Target, a DUF2249 domain-containing protein from Archaea (possibly one domain of a longer chain): MERLDVRGLPHPERPPLVMKKLQEHGELELIVEVEPKPLMAMLKEKGYVCESKFDGEKWIVRIRRA
Starting binder, an antibody Fv, with each chain numbered sequentially from its first residue: VH: QVQLQQSGPELVRPGVSVKISCKGSGYNAKYSDTHWVKQSHAESLEWIGVIIASIGKTNYNQKFKDKATMTVDISSSTAYLELARLTSEDSAIYYCARYDDDDPDSLYWGQGTLVTVSS VL: DIVMTQTPKFLLVSAGDKVTITCKASQSIVFALTWYQQKPGQSPKLLIYYTDYRATGVPDRFTGSGYGTDFTFTISTVQAEDLAVYFCQQQFRSPYTFGGGTKVEIK

The predicted pose of the binder on its target:
């Protein structure tokens, strides 16, 4: 699964990059500082399934086509 | 509720520096992006840069690299913009804007700080 | 730098008219376009983010659309309180450049 760590990237740049990676790979493991609820809602609206998990240090969001 | 309060207007002579403050309340300063924007007139907005509080990382518009310095004090929830060696070209309203990682539609703007450089 | 070309620069309209403003990016910004309203004497206010998502509390008459390089902002039935300068901004790649603004006046 393609892995993308966006910690330290300015917030407005994150959704376009995530969508680009999803268009290229169909699925994605995303790493962020804070659970990205607005981005997850956007992705669900676009036909993706998102599962988020905190590992004690960071949030991991697994994204795949529904 | 997020609120951003900027320091008051500055009237200065050419060649000096000014430091504008932007104090936030009602948000977690650690996870915020603070952006700075220059408004020279009603239809001219220019992005100066962003400082990412959690890692202290800055990203400057190259146009402002030698003019502006951004810093942040997380403990006081205050971001700063320092403008060096002021000229009349630097006369403008300067805004801070906070972008919340948690909610992208919660971008708030400060009230603006007028800087007037008189000869 | 990504150049944002915003048209028109000025609109004089009557209450109830439809307002259409366009922004064209010099290269693809995918959907990373934001629209702001700045009323006289005020700070810019977020209206639309990521092309077509309305910010919380923004009335339904404000909409956005587009993808890639061509973006449109619409006020379906303009009201007197919509007198403002409107700006687009791309947030795809630093520096996050603004359009030149559109001043909307109501007869």
């Amino acid at each position: 699964m393609e892995r993308l760590d966006v910690r330290g990237l300015p917030h407005p740049e994150r959704p376009p990059l995530v969508m680009k990676k999803l268009q290229e790979h169909g699925e994605l493991e995303l790493i962020v500082e804070v659970e990205p609820k607005p981005l997850m809602a956007m992705l669900k609206e676009k036909g993706y399934v998102c599962e988020s998990k905190f590992d004690g240090e960071k949030w991991i969001v697994r994204i795949r086509r529904a | 509720q997020v609120q951003l309060q900027q320091s008051g207007p500055e009237l200065v002579r050419p060649g000096v520096s000014v430091k504008i403050s932007c104090k936030g309340s009602g948000y977690n300063a650690k996870y915020s992006d603070t952006h700075w924007v220059k408004q020279s007139h009603a239809e001219s907005l220019e992005w100066i840069g962003v400082i990412i509080a959690s890692i202290g990382k800055t990203n400057y518009n190259q146009k402002f690299k030698d003019k502006a310095t951004m810093t942040v004090d997380i403990s006081s929830s205050t971001a700063y913009l320092e403008l060096a060696r002021l000229t009349s070209e630097d006369s403008a309203i300067y805004y801070c804007a906070r972008y919340d990682d948690d909610d992208p539609d919660s971008l708030y703007w400060g009230q603006g700080t007028l800087v007037t450089v008189s000869s | 730098d990504i150049v944002m070309t915003q048209t028109p620069k000025f609109l004089l309209v009557s209450a109830g008219d439809k307002v259409t403003i366009t922004c064209k990016a010099s290269q693809s910004i995918v959907f990373a376009l934001t629209w702001y309203q700045q009323k006289p004497g005020q700070s810019p206010k977020l209206l639309i983010y990521y092309t077509d998502y309305r910010a919380t509390g923004v009335p339904d008459r404000f909409t956005g659309s587009g993808y890639g390089t061509d973006f449109t902002f619409t006020i379906s039935t303009v009201q007197a309180e919509d007198l403002a300068v409107y700006f687009c901004q791309q947030q795809f790649r630093s520096p996050y450049t603004f359009g030149g603004g559109t001043k909307v006046e109501i007869k």
The structures are modelled, and every effect on binding is a computational estimate, taken from how a structure prediction model rates the interface; nothing here is measured.

Step 1. Should heavy Y31L and light Y50F/Y53L be adopted, the target will, by prediction, be held much more weakly. In the parent, heavy Y31 (CDR-H1) packs against target E33 and V34. In CDR-L2, light Y50 lies against P15, while light Y53 covers M42 and hydrogen-bonds to E45. The model cannot place the variant with confidence, so its new contacts can't be read. Losing aromatic and polar character at three positions together is perhaps too much, but no single mutation can be blamed. The parent stays.

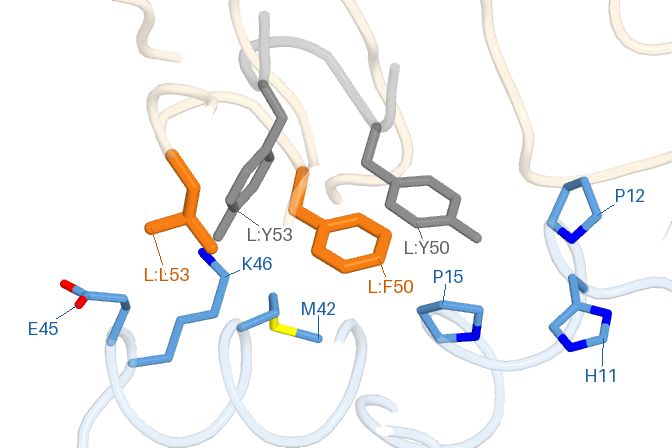
Light Y50F and Y53L near target residues P15, M42 and E45, with the old side chains in gray, the new ones in orange and the target in blue. Dashes in these pictures mark polar contacts in a single prediction; the discussion ignores those that don't recur across predictions.

Step 2. With heavy D33E and light Q91D/S94R, the binder is predicted to bind the target about as tightly as before. The side chain of heavy D33 (CDR-H1) hydrogen-bonds to the backbone of target H11; E33 in the heavy chain keeps that bond and adds one to the H11 side chain. In CDR-L3, D91 still packs on P12 as Q91 does, and R94 forms a salt bridge with E13 that S94 can't. Elsewhere, heavy Y31 lets go of E33 and heavy I52 of P10, which may offset the new charge pairing. The parent stays.

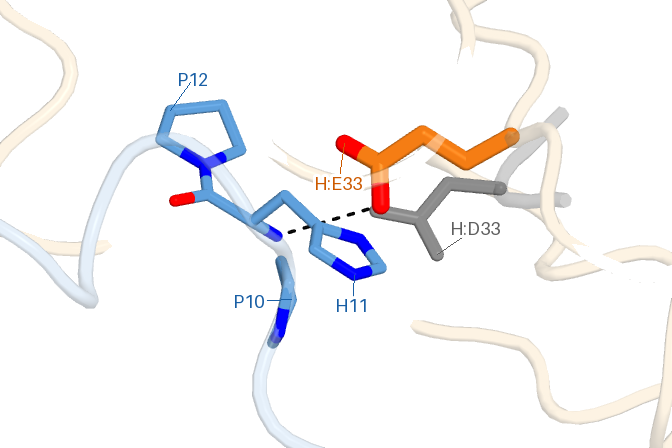
Heavy D33E beside target residues P10, H11 and P12.

Step 3. Affinity for the target after heavy D33N/D100P: predicted to be reduced. Heavy D33 again starts out bonded to the backbone of H11 and packed on that residue, while heavy D100 (CDR-H3) has no lasting contact with the target. Neither new residue is placed confidently. Asparagine is close to aspartate in size but carries no charge, so the negative charge at 33 may matter beside H11; the D33E variant, which keeps it, holds level. The proline at 100 could equally be at fault. The parent stays.

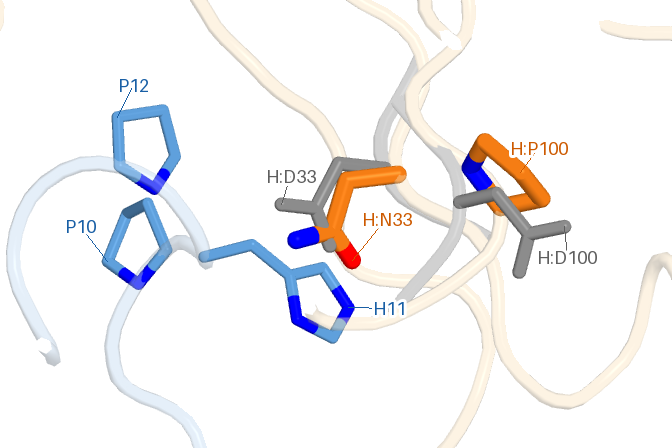
Heavy D33N and D100P near target residues P10, H11 and P12.

Step 4. Engineered into the parent, heavy Y31D with light Y53H is predicted to preserve binding to the target. D31 keeps its packing on V34 and gains a backbone hydrogen bond to H11, but its negative charge now sits close to target E33, also negative. Light H53 has no steady contact, so the packing on M42 and the bond to E45 both go, and light F31 loses P15. The new backbone bond may repay part of this; the contacts don't fully explain why the prediction holds level. The parent stays.

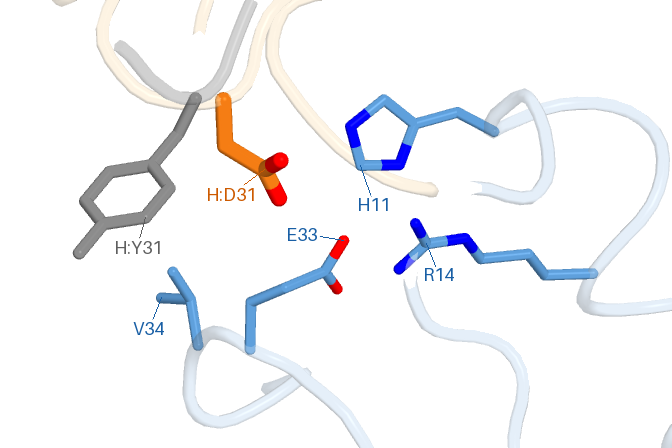
Heavy Y31D near target residues H11, E33 and V34.

Step 5. The heavy Y99W/D101W/D103G variant is predicted to show binding on par with the parent. All three positions are in CDR-H3. W99 packs on H11 and P12 just as Y99 does. D101 gives up its backbone hydrogen bond to H11, and W101 packs on H11 and R14 instead. D103 only grazes P38, and G103 makes no lasting contact. Heavy D100 now makes a backbone bond to H11, and the side chain of light Y50 bonds to the backbone of P12. Gains and losses seem to cancel. The parent stays.

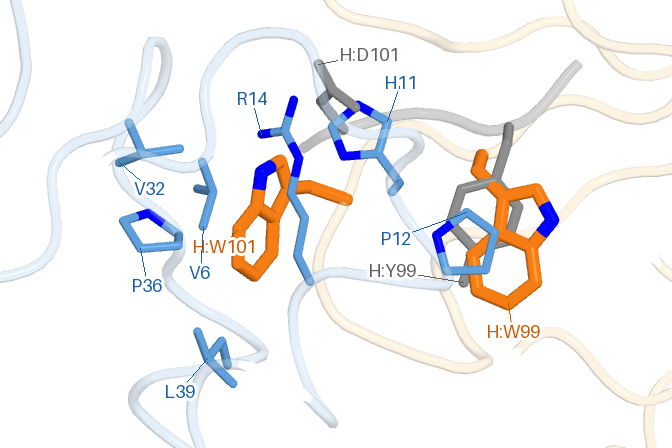
Heavy Y99W and D101W near target residues H11, P12 and R14.

Step 6. Should heavy D101P and light S94T be adopted, the target will, by prediction, be held more tightly. P101 gives up the backbone hydrogen bond from D101 to H11 but packs on H11 and V34. Light T94 merely brushes E13, as S94 does. Heavy I52 also reaches G8, and light Y50 bonds to the backbone of P12, while light F92 loses P16. Proline's apolar surface probably suits V34 better than a charged aspartate, though the two mutations aren't tested apart. Both are carried forward in the new parent.

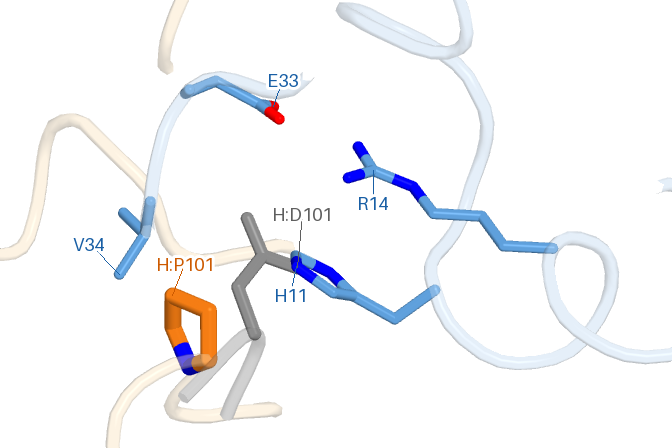
Heavy D101P near target residues H11, R14, E33 and V34.

Step 7. With heavy I52V/S54Y and light F92V, the binder appears, in the model, to bind the target more tightly. In CDR-H2, V52 keeps the packing of I52 on G8 and P10, while Y54 packs on E33, which S54 scarcely reaches. In CDR-L3, V92 stays as marginal to E13 as F92 is. The clearest change is the larger, aromatic side chain at heavy 54, a plausible source of the gain, but the three mutations arrive together. All three join the parent.

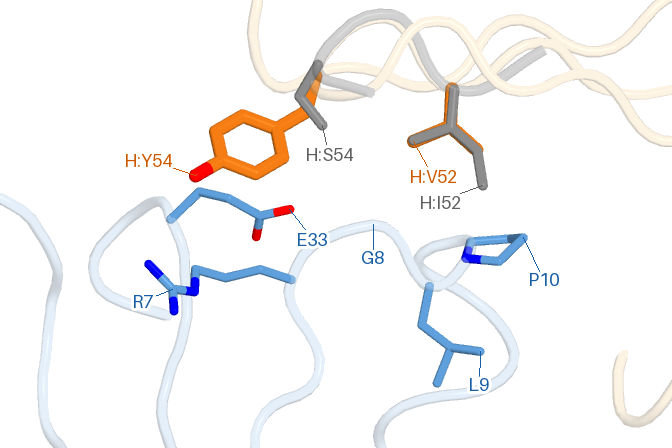
Heavy I52V and S54Y near target residues R7, G8, P10 and E33.

Step 8. Affinity for the target after heavy V52P/Y99F: predicted to be greatly reduced. V52 packs on G8 and P10, and Y99 on H11 and P12; in the variant neither position is placed confidently. Proline restricts the backbone, which may disturb CDR-H2, but the loss of the tyrosine hydroxyl at 99 can't be ruled out as a cause. The parent stays.

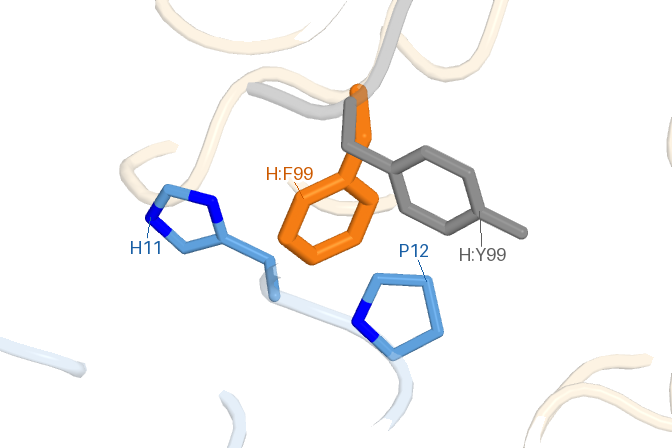
Heavy Y99F near target residues H11 and P12.

Step 9. Engineered into the parent, heavy V52T/I55T with light Y53W is predicted to loosen binding to the target severely. In CDR-H2, V52 covers G8 and P10, and I55 packs on G8. Light Y53 packs on M42 and bonds to E45. No confident placement comes back for any of the new residues. Threonine is close to valine in size but more polar, so it probably suits these apolar contacts less well; the tryptophan may also contribute. The parent stays.

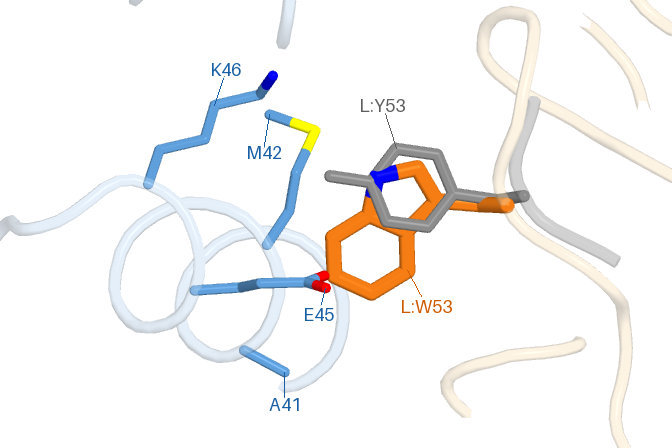
Light Y53W near target residues A41, M42, E45 and K46.

Step 10. The light V30L/Y96F variant is predicted to show stronger binding than the parent. L30 (CDR-L1) packs on P16, where V30 has no steady contact. In CDR-L3, F96 gives up the hydrogen bond from Y96 to E13 but spreads its packing from E13 to P10 and P12. Heavy D33 and V50 now also pack on P10, and light T94 makes a backbone bond to E13. Added apolar surface against the prolines is the likely theme, with the credit shared. Both mutations are carried forward.

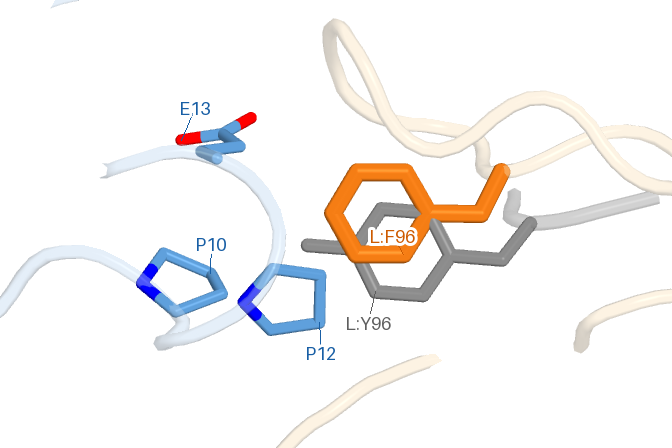
Light Y96F near target residues P10, P12 and E13.

Step 11. Should heavy V52I/P101D and light T94S be adopted, the target will, by prediction, be held more weakly. I52 trades G8 for L9 while keeping P10. D101 regains a backbone hydrogen bond to H11, and S94 keeps its backbone bond to E13 and adds one from its side chain. Heavy D102 and D103 gain contacts too, with H11 and R14 and with P38. Yet light F31 loses P15, light Y50 its bond to the backbone of P12, and light Y53 its packing on M42. The extra polar contacts apparently don't repay those losses. The parent stays.

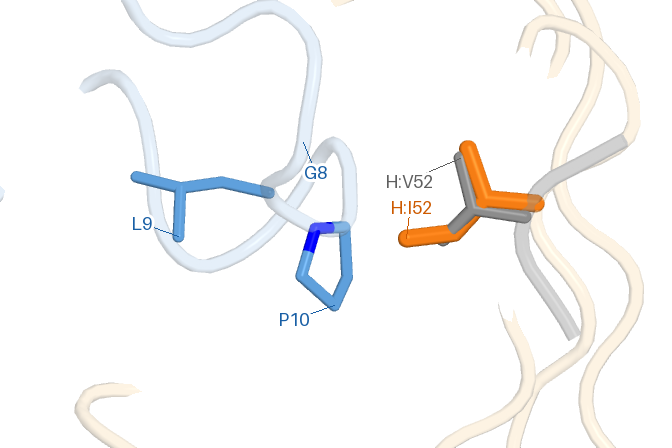
Heavy V52I near target residues G8, L9 and P10.

Step 12. With heavy Y54W and light T94N, the binder appears, in the model, to bind the target far less tightly. W54 still packs on R7 and E33 and even gains a hydrogen bond to E33. N94 has no steady contact, so the backbone bond to E13 is gone; light Y50 also loses its bond to the backbone of P12, and light F96 its packing on P10. Light V92 picks up P16. The damage shows mainly on the light-chain side, which hints at N94, but the pair isn't separated. The parent stays.

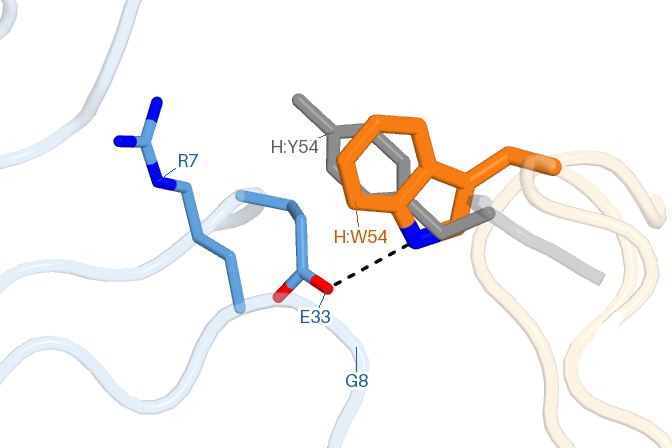
Heavy Y54W near target residues R7, G8 and E33.

Step 13. Affinity for the target after heavy T34S/T58A/D102I: predicted to be improved. Positions 34 (CDR-H1) and 58 (CDR-H2) have no steady target contact before or after. In CDR-H3, D102 grazes V34, and I102 grazes V34 and P38. Swapping a charge for an apolar side chain beside these residues may help, but such faint contacts hardly explain the gain. All three mutations enter the parent.

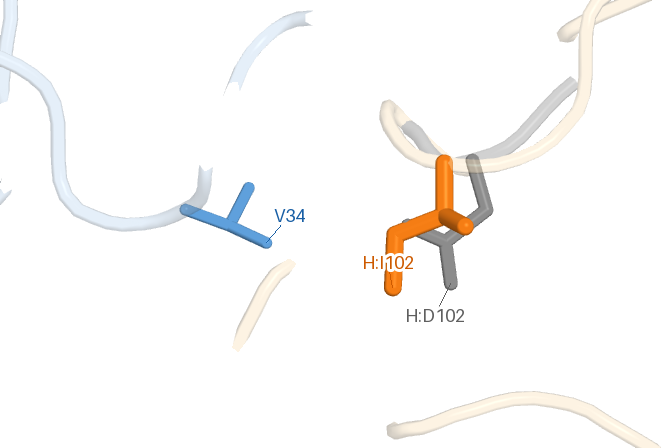
Heavy D102I near target residue V34.

Step 14. Engineered into the parent, light Y50D/F96L is predicted to loosen binding to the target severely. The side chain of Y50 bonds to the backbone of P12 and packs on P15, while F96 packs on P10, P12 and E13. The variant isn't placed confidently. Both mutations remove an aromatic ring from beside prolines, a likely but unseparated cause. The parent stays.

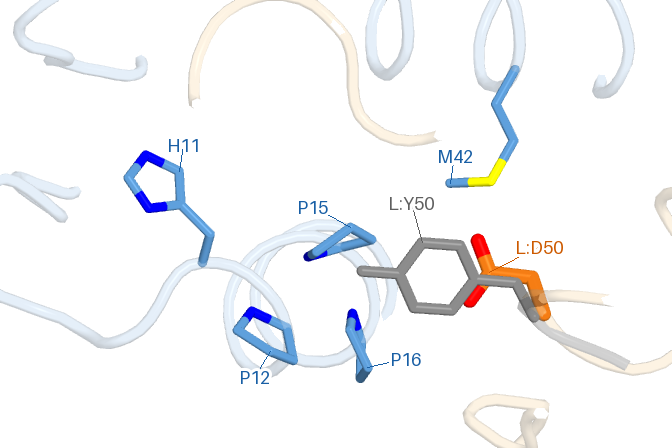
Light Y50D, laid onto the earlier design's pose, near target residues P12, P15 and M42.

Step 15. The heavy Y31I/Y99S and light R93Y variant is predicted to show much weaker binding than the parent. Y31 makes a backbone bond to H11 and packs on E33 and V34; Y99 packs on H11 and P12; R93 (CDR-L3) only skims E13. None of the replacements is placed confidently. Serine is probably too small to replace the ring at 99, though the other two mutations may share the blame. The parent stays.

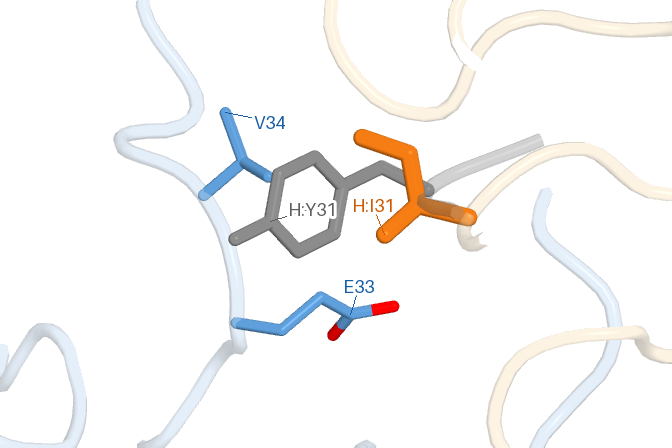
Heavy Y31I near target residues E33 and V34.

Step 16. Should heavy Y31H and light Y50F/V92T be adopted, the target will, by prediction, be held more weakly. H31 keeps V34 but loses E33 and the backbone bond to H11. F50 packs on P15 and M42, and T92 packs on P16. Without a hydroxyl, F50 can't make the bond to the backbone of P12, which may be part of the cost. The parent stays.

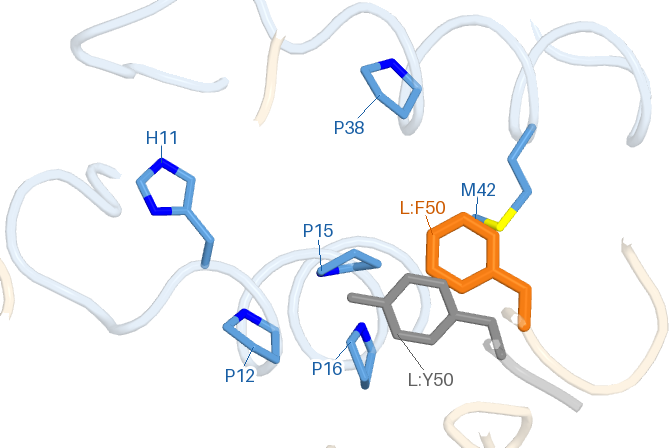
Light Y50F near target residues P12, P15 and M42.

The best design is therefore the parent set at step 13, predicted to bind far better than the starting binder, with moderate confidence in its modelled interface: VH: QVQLQQSGPELVRPGVSVKISCKGSGYNAKYSDSHWVKQSHAESLEWIGVIVAYIGKANYNQKFKDKATMTVDISSSTAYLELARLTSEDSAIYYCARYDPIDPDSLYWGQGTLVTVSS VL: DIVMTQTPKFLLVSAGDKVTITCKASQSILFALTWYQQKPGQSPKLLIYYTDYRATGVPDRFTGSGYGTDFTFTISTVQAEDLAVYFCQQQVRTPFTFGGGTKVEIK

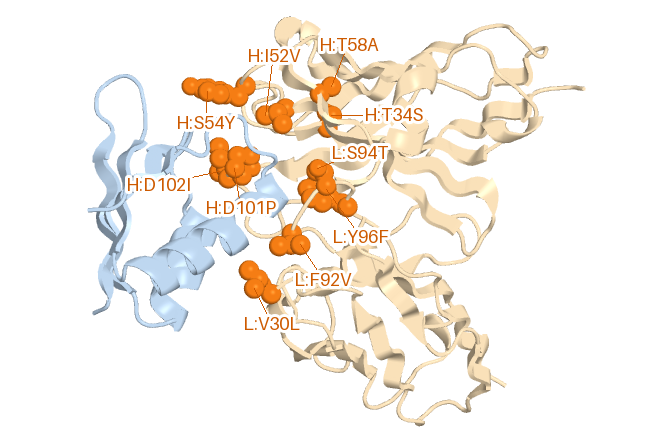
The whole final complex, with the target in pale blue, the binder in pale orange and the side chains that differ from the start as orange spheres.

What the predictions favor is a largely apolar and aromatic surface against the target's prolines, P10, P12, P15 and P16, with a few well-placed polar contacts. In the heavy chain, position 52 favors a compact apolar side chain such as valine over G8 and P10; threonine and proline there appear only in failing combinations. I55 shares G8. Position 33 favors an acid beside H11. Position 99 seems to want a large aromatic, since tryptophan holds level, although phenylalanine fails alongside V52P. Y54 on R7 and E33, and P101 on H11 and V34, both come in with predicted gains.

In the light chain, F96 and L30 cover prolines, and F31 adds P15, P16 and M19. Position 50 favors tyrosine, which offers both a ring for P15 and a hydroxyl for the backbone of P12. T94 supplies a backbone bond to E13 that is best left undisturbed. Heavy 31 and light 53 are less settled: tyrosine serves in the best design, yet Y31D with Y53H costs nothing, by prediction, in the starting binder, while other replacements fail only in company. The things to avoid are polar swaps at heavy 52 and 55, loss of the rings at light 50 and 96, and trading apolar packing for extra hydrogen bonds. Most of these lessons rest on mutations made together, so they remain leads rather than rules.